The target is a Barstar (barnase inhibitor) domain-containing protein from Streptomyces.

Target sequence: MPKKTPPTELVVDLRGRSFDTLDEFWDAVAGPLGLPEGFGRNPDALRDTLQAGGVSEVVDSYDVIVVHADKRGIFASRDHETRALRTAFAGRRSQLLAHPLS

Starting nanobody, numbered sequentially rather than by an antibody scheme: EVQLVESGGGVVQPGGSLRLSCAASGFAISLATMYWYRQAAGIERELIASITRRGNTYYVDSVKGRFTISRDNSENTMYLQMNSLRAEDTGLYYCAALRYYDVDYSPYPGKEYWGQGTLVTVSS

Structure prediction before any mutation:
């Protein structure tokens, strides 16, 4: 690919969906985030993809990654793995936004 | 018509080295992110190393410092240099390619292509 000016932001909008398990979340983001089939499907693997680079050309092509979700299901939980997931997105280049239900 | 063919596997003693090759046909590897996966007996296949078109690399912790992924676009071949091999490195090693066609700024991944695997056995 010759030089390409990517959009500054990749938006993955999952609002309107509820995720009761992390597997459902991984299924929903694998395509939009360009995750390879052998992606480890855990917050540490996601953080590596977002921070280290070299795993996903989709992620590496954008300045900012934003995921929108409703604050329900797993995103209403305070358990350890849900906190680790939020932490994986918390950085200069990425955000996870869990929107309150009206 | 797309093929990935691994070679270079074999039996080696602990501490030894092997160099795996992944020869591609049907597309230019310069247009893809290339991956090495490993599958040990009784374990699901895991990503161990990757290299993007721009040359950014990734390694899982268990192989960092011992394995080096590289590509030679003129030979359309990717490599994995494996040094300081351990018994736990035994397994079937697959190469894979994921091509992204960005014709409309919608960067969904293209098809992922897989090789058939090459066996590495580390035993004394």
């Amino acid at each position: 690919m010759p030089k390409k000016t990517p959009p500054t932001e990749l938006v993955v909008d999952l609002r309107g969906r509820s995720f009761d398990t992390l597997d459902e979340f991984w299924d929903a983001v694998a395509g939009p985030l360009g995750l390879p089939e052998g992606f480890g499907r855990n917050p540490d693997a996601l953080r590596d993809t977002l921070q280290a680079g070299g795993v996903s050309e989709v992620v590496d092509s954008y300045d900012v990654i934003v995921v929108h979700a409703d604050k329900r299901g797993i995103f209403a939980s305070r358990d350890h793995e849900t906190r680790a997931l939020r932490t994986a997105f918390a950085g200069r280049r990425s955000q996870l936004l869990a929107h309150p239900l009206s | 018509e797309v093929q990935l063919v691994e070679s270079g596997g074999g039996v080696v003693q602990p501490g030894g080295s092997l160099r795996l090759s992944c020869a591609a046909s049907g597309f230019a590897i310069s247009l893809a992110t290339m991956y090495w996966y490993r599958q040990a007996a009784g374990i699901e296949r895991e990503l161990i190393a990757s290299i993007t078109r721009r040359g950014n690399t990734y390694y899982v912790d268990s192989v960092k410092g011992r394995f080096t992924i590289s590509r030679d676009n003129s030979e359309n071949t990717m490599y994995l240099q494996m040094n300081s091999l351990r018994a736990e490195d035994t397994g079937l090693y697959y190469c894979a390619a994921l091509r992204y066609y960005d014709v409309d700024y919608s960067p969904y991944p293209g098809k992922e292509y897989w090789g058939q695997g090459t066996l590495v056995t580390v035993s004394s």

All structures, and the effects of all changes, are computational predictions rather than measurements.

## Candidate 1: R53N

R53N replaces Arg53 in the binder's CDR2 with a shorter, uncharged amide. The starting design, which serves as the parent, has no reliable placement on the target, so the arginine's partners are unknown. The change is computed to be unfavorable. The candidate's placement is also uncertain, leaving no contacts to explain the result.

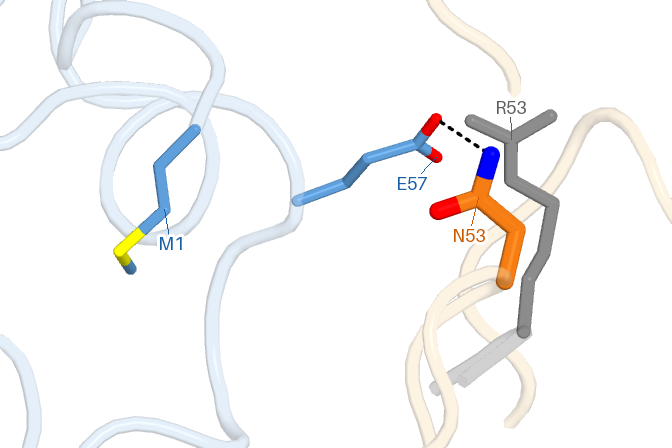
R53N with target Met1 and Glu57, showing the old side chain in gray, the new one in orange and target residues in blue. Each close-up shows one of several predicted models, with close polar atoms joined by dashes; a bond that most other predictions lack is treated as absent in the text.

## Candidate 2: T52N

The neighboring CDR2 residue, Thr52, likewise without assignable contacts, becomes asparagine. This too is computed to be unfavorable. No dependable complex emerges to suggest a reason, and the starting design remains the parent.

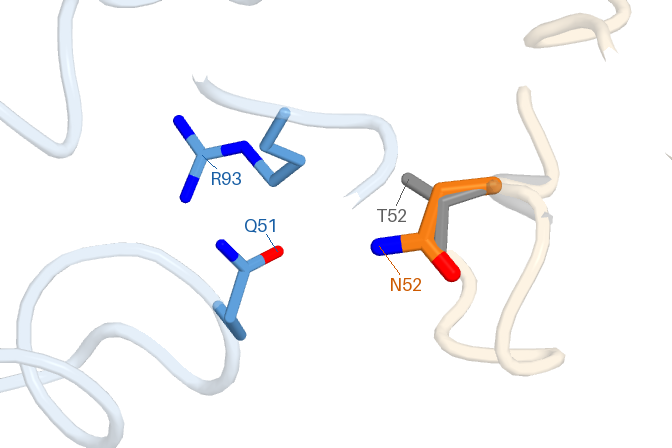
T52N with target Gln51 and Arg93, the parent superimposed on the candidate's pose.

## Candidate 3: S106I

In CDR3, the small, polar Ser106, whose partners are unknown, gives way to isoleucine. The computed effect is strongly favorable. The binder now adopts a well-defined pose, with Ile106 resting against target Pro7. A branched hydrocarbon suits the nonpolar proline ring and may supply an anchor that serine cannot. This candidate becomes the parent.

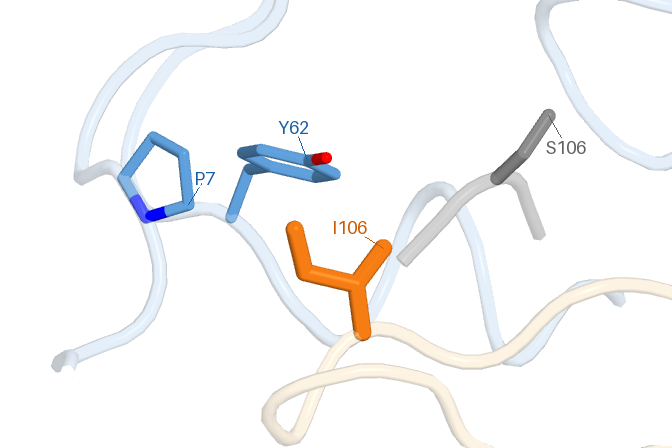
S106I with target Pro7 and Tyr62, the earlier binder superimposed on the candidate's pose.

## Candidate 4: Y100V

Tyr100 in CDR3 lies against target Glu57 and hydrogen-bonds to its backbone. Replacing it with valine is computed to be roughly neutral. Val100 only grazes Glu57 and has no hydroxyl for the hydrogen bond, which suggests that this parent depends little on those interactions. The change is not kept.

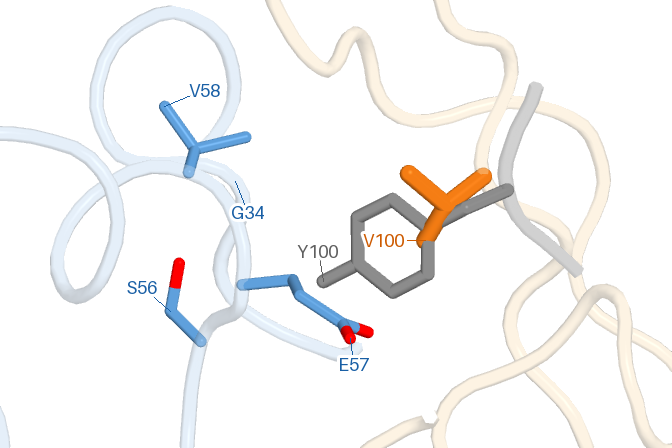
Y100V with target Gly34, Ser56, Glu57 and Val58.

## Candidate 5: Y58K

Y58K puts lysine in place of CDR2 Tyr58, which hydrogen-bonds to target Asp48 and lies across Asp48, Gly54 and Val55. It is computed to be strongly unfavorable. Yet Lys58 touches the same target residues, reaches Ala52 as well, and forms a salt bridge with Asp48. Contacts alone do not explain the loss; perhaps the ion pair fails to repay the cost of drawing a charged amine out of water.

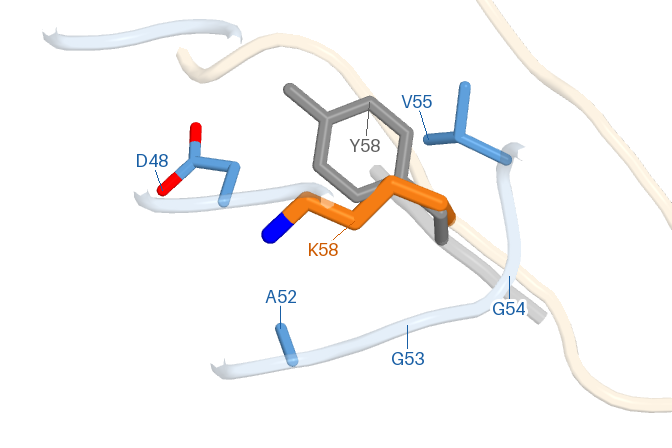
Y58K with target Asp48, Ala52, Gly53, Gly54 and Val55.

## Candidate 6: Y35E

Tyr35 in CDR1 meets target Pro36 and hydrogen-bonds to the backbone of target Val55. Glutamate in its place is computed to be strongly unfavorable, and the binder no longer has a dependable pose. The change probably costs both the ring packing and the hydrogen bond while bringing negative charge toward an acidic surface.

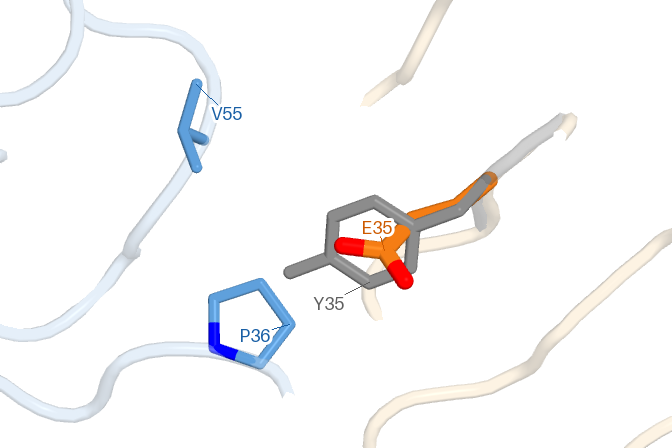
Y35E with target Pro36 and Val55, the candidate superimposed on the parent's pose.

## Candidate 7: Y58N

Binder Tyr58, the partner of target Asp48, Gly54 and Val55, now becomes asparagine. The computed effect is about neutral. Asn58 loses Asp48 but stays against Gly54 and Val55 and hydrogen-bonds to the backbone of target Gly53. The ring thus appears dispensable, and lysine's difficulty more likely lies in its charge or length. The parent retains tyrosine.

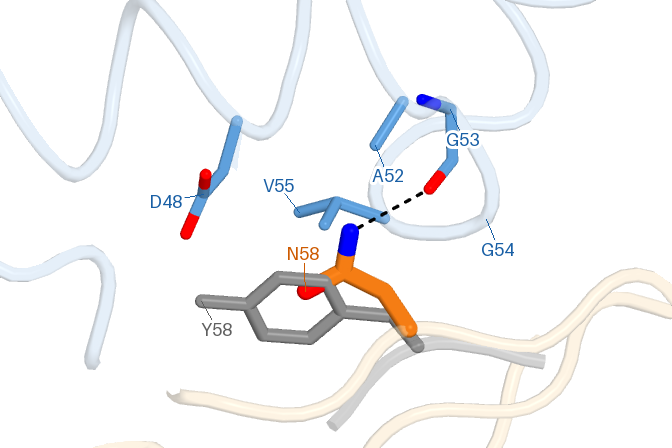
Y58N with target Asp48, Ala52, Gly53, Gly54 and Val55.

## Candidate 8: T52Y

In the current parent, binder Thr52 nestles against target Gly54 and Glu57. A change to tyrosine is computed to be strongly unfavorable. The candidate cannot be placed with confidence, plausibly because a large, rigid ring does not fit where threonine approaches the target's main chain.

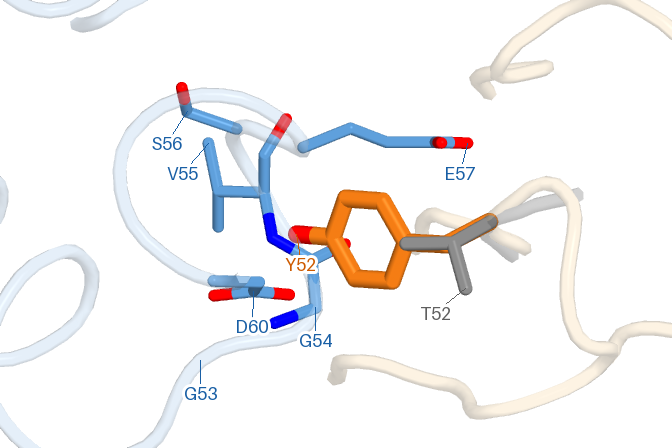
T52Y with target Gly53 through Glu57 and Asp60, the candidate superimposed on the parent's pose.

## Candidate 9: P109V

P109V exchanges CDR3 Pro109, which touches target Val58, for another compact nonpolar residue. It is computed to make little difference. Val109 leans on target Gly34 instead, and binder Leu98 gains contact with target Pro36. The loop apparently does not require proline's backbone constraint, but the change is not carried forward.

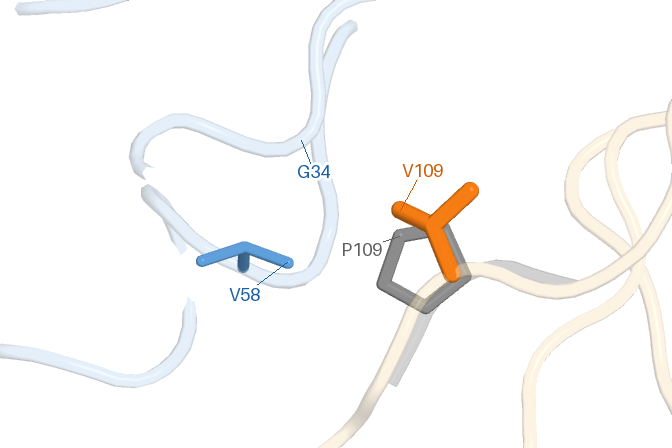
P109V with target Gly34 and Val58.

## Candidate 10: T52F

Phenylalanine replaces binder Thr52 beside target Gly54 and Glu57. The result is computed to be strongly unfavorable, with no trustworthy pose. Because phenylalanine lacks tyrosine's hydroxyl and fares similarly, their shared aromatic bulk is the likely problem.

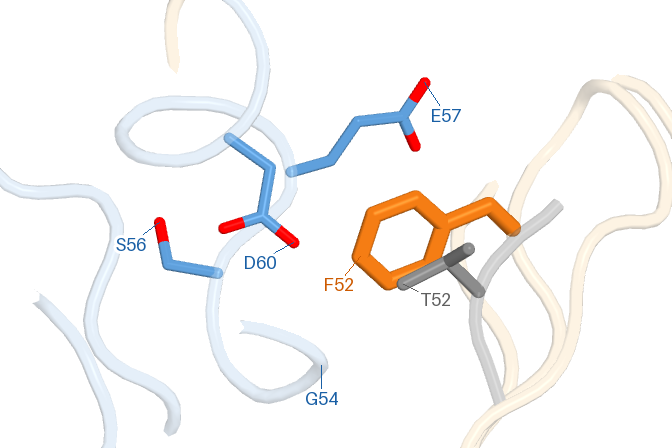
T52F with target Gly54, Ser56, Glu57 and Asp60.

## Candidate 11: Y100W

Y100W enlarges the ring of binder Tyr100, which contacts target Glu57 and bonds to its backbone. The change is computed to be unfavorable. Trp100 spreads over target Gly34, Glu57 and Val58 but lacks the hydrogen bond. Valine gives up that bond without penalty in the same parent, so an awkward fit of the indole is the likelier cause.

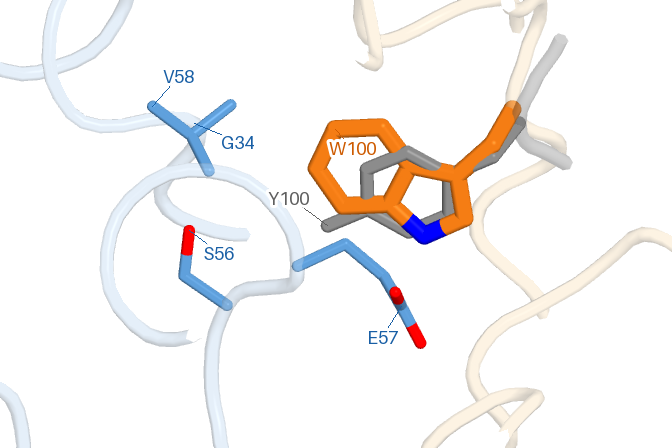
Y100W with target Gly34, Ser56, Glu57 and Val58.

## Candidate 12: I106E

Binder Ile106, seated against target Pro7, is changed to glutamate, and the computed effect is unfavorable. Glu106 leaves Pro7 and hydrogen-bonds to target Tyr62, while binder Tyr35 gains packing against target Val55. These additions seem not to compensate for the lost nonpolar contact, and isoleucine stays.

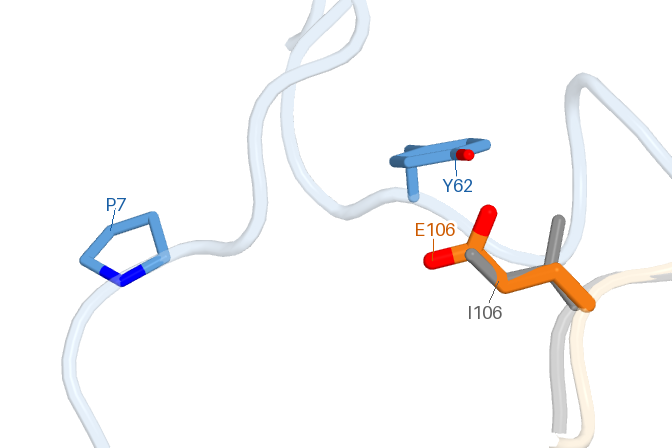
I106E with target Pro7 and Tyr62.

## Candidate 13: R99E

R99E reverses the charge of CDR3 Arg99, which has no persistent contact with the target. The reversal is computed to be favorable. Glu99 has no lasting partner either, but packing appears elsewhere: binder Tyr35, Leu98 and Trp114 meet target Val55, Pro36 and Gly38, respectively. The benefit is presumably indirect, perhaps through the conformation of CDR3. The new parent carries S106I and R99E.

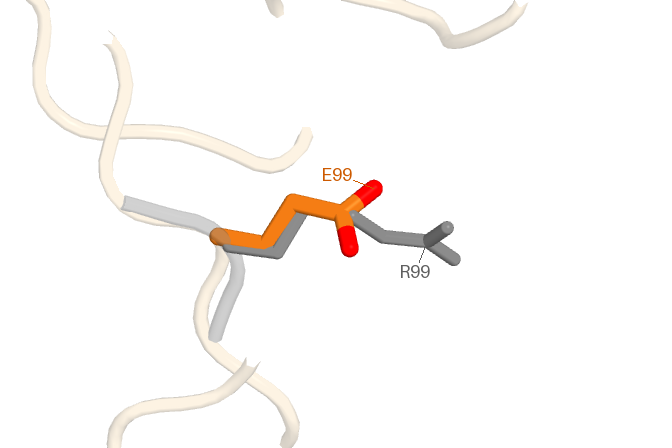
R99E, with no target residue near enough to be drawn.

## Candidate 14: P107V

Pro107 in CDR3 touches target Glu57 and Ser61. Valine here is computed to be favorable. Val107 keeps both partners and adds target Val58; binder Tyr100 also gains target Ser56 and Val58, and binder Tyr105 reaches target Pro6. A branched side chain on a less constrained backbone may let the loop settle more closely against this helical stretch. P107V joins the parent.

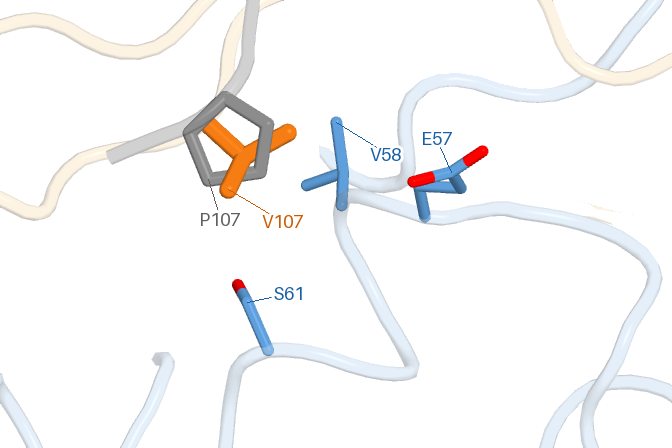
P107V with target Glu57, Val58 and Ser61.

## Candidate 15: P109D

Binder Pro109, which in this parent rests on target Gly34, becomes aspartate. The change is computed to be strongly unfavorable, and the pose becomes uncertain. Since an earlier parent tolerates valine, the likely cause is a carboxylate in a spot suited to nonpolar packing, more than the loss of proline itself.

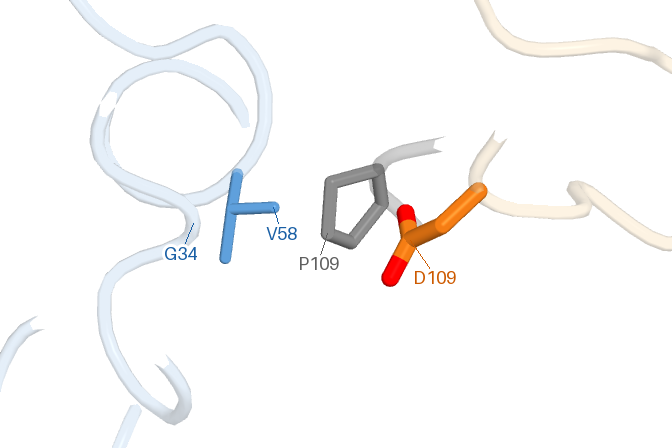
P109D with target Gly34 and Val58, the candidate superimposed on the parent's pose.

## Candidate 16: Y100L

Binder Tyr100 now hydrogen-bonds to the backbones of target Gly34 and Glu57 and lies along Ser56, Glu57 and Val58. Substituting leucine is computed to be strongly unfavorable. Leu100 retains only the packing against Glu57. Binder Pro109 gains target Val58, but binder Leu98 and Trp114 lose target Pro36 and Gly38.

The contrast with the neutral Y100V may arise because tyrosine does more in this parent. Leucine's shape could also matter, as the two replacements are not compared in the same background.

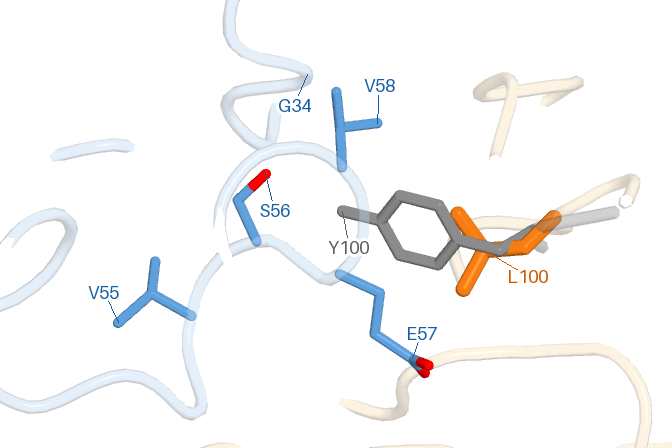
Y100L with target Gly34, Val55, Ser56, Glu57 and Val58.

## Candidate 17: T52Q

T52Q lengthens binder Thr52, still against target Gly54 and Glu57, into a flexible amide. Its computed effect is essentially neutral. Gln52 keeps both contacts and adds a hydrogen bond to target Asp60, while binder Tyr35 loses its packing against target Val55. Glutamine can probably bend clear where aromatic rings cannot, with gain and loss roughly cancelling. Threonine is retained.

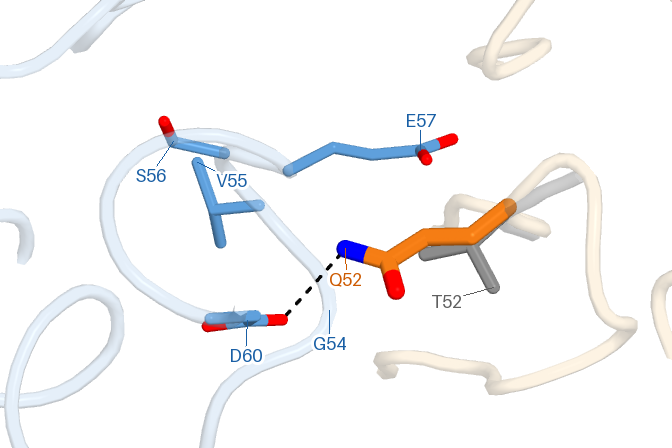
T52Q with target Gly54, Val55, Ser56, Glu57 and Asp60.

## Candidate 18: L98V

Leu98 in CDR3, which touches target Pro36, is shortened to valine. This is computed to be strongly unfavorable. Val98 makes no sustained target contact. In the binder's framework, Tyr37 shifts from target Gly38 to Glu37, touching it and bonding to its backbone, and Arg45 forms a salt bridge with that glutamate. Binder Tyr35 and Leu47 both lose their packing against target Val55. Leucine's reach appears to support a nonpolar fit that the new polar contacts cannot replace.

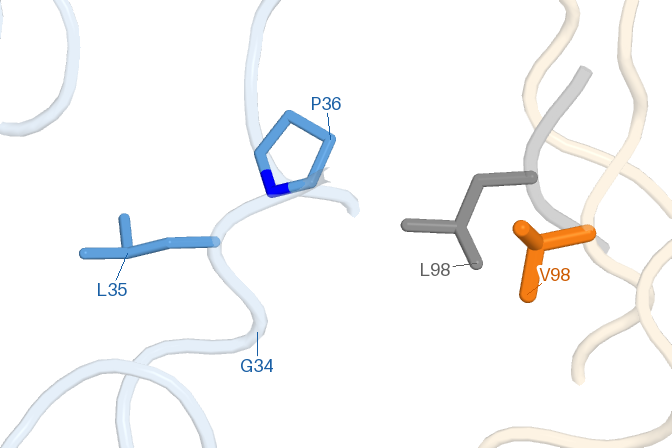
L98V with target Gly34, Leu35 and Pro36.

## The resulting design

The best design is candidate 14, which combines S106I, R99E and P107V and is computed to be far more favorable than the start.

Its sequence: EVQLVESGGGVVQPGGSLRLSCAASGFAISLATMYWYRQAAGIERELIASITRRGNTYYVDSVKGRFTISRDNSENTMYLQMNSLRAEDTGLYYCAALEYYDVDYIVYPGKEYWGQGTLVTVSS

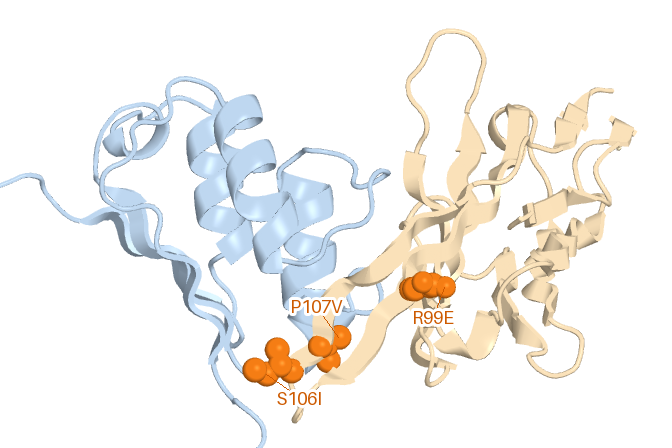
The final complex, with the target in pale blue, the binder in pale orange and side chains that differ from the start as orange spheres.

## What the target asks of a binder

The predictions favor nonpolar side chains of suitable reach in CDR3: leucine at 98 against target Pro36, isoleucine at 106 against target Pro7, and valine at 107 against the helix around target Val58. Binder position 109 accepts proline or valine. At 99, glutamate is preferred to arginine despite having no steady partner.

They also favor tyrosines that combine packing with hydrogen bonds to the target's backbone, at binder position 35 and, in the final loop, at 100. Position 52 suits threonine or the flexible glutamine, and 58 an uncharged polar residue, tyrosine or asparagine.

In the modelled complex, target Glu57 is a hub, hydrogen-bonded to binder Thr33 and salt-bridged to binder Arg53. Binder Asp104 pairs with target Lys4, and framework Tyr37, Leu47 and Trp114 broaden the interface. Of these binder positions only 53 is varied, and only before a pose is established, so their individual importance is uncertain.

The predictions disfavor aromatic bulk at binder position 52, shortening at 98, tryptophan or leucine at 100, lysine at 58, and acidic residues at 35, 106 or 109. Asparagine at 52 or 53 is also disfavored in the starting background. Above all, they favor preserving close, uncharged packing over trading it for an extra hydrogen bond or salt bridge.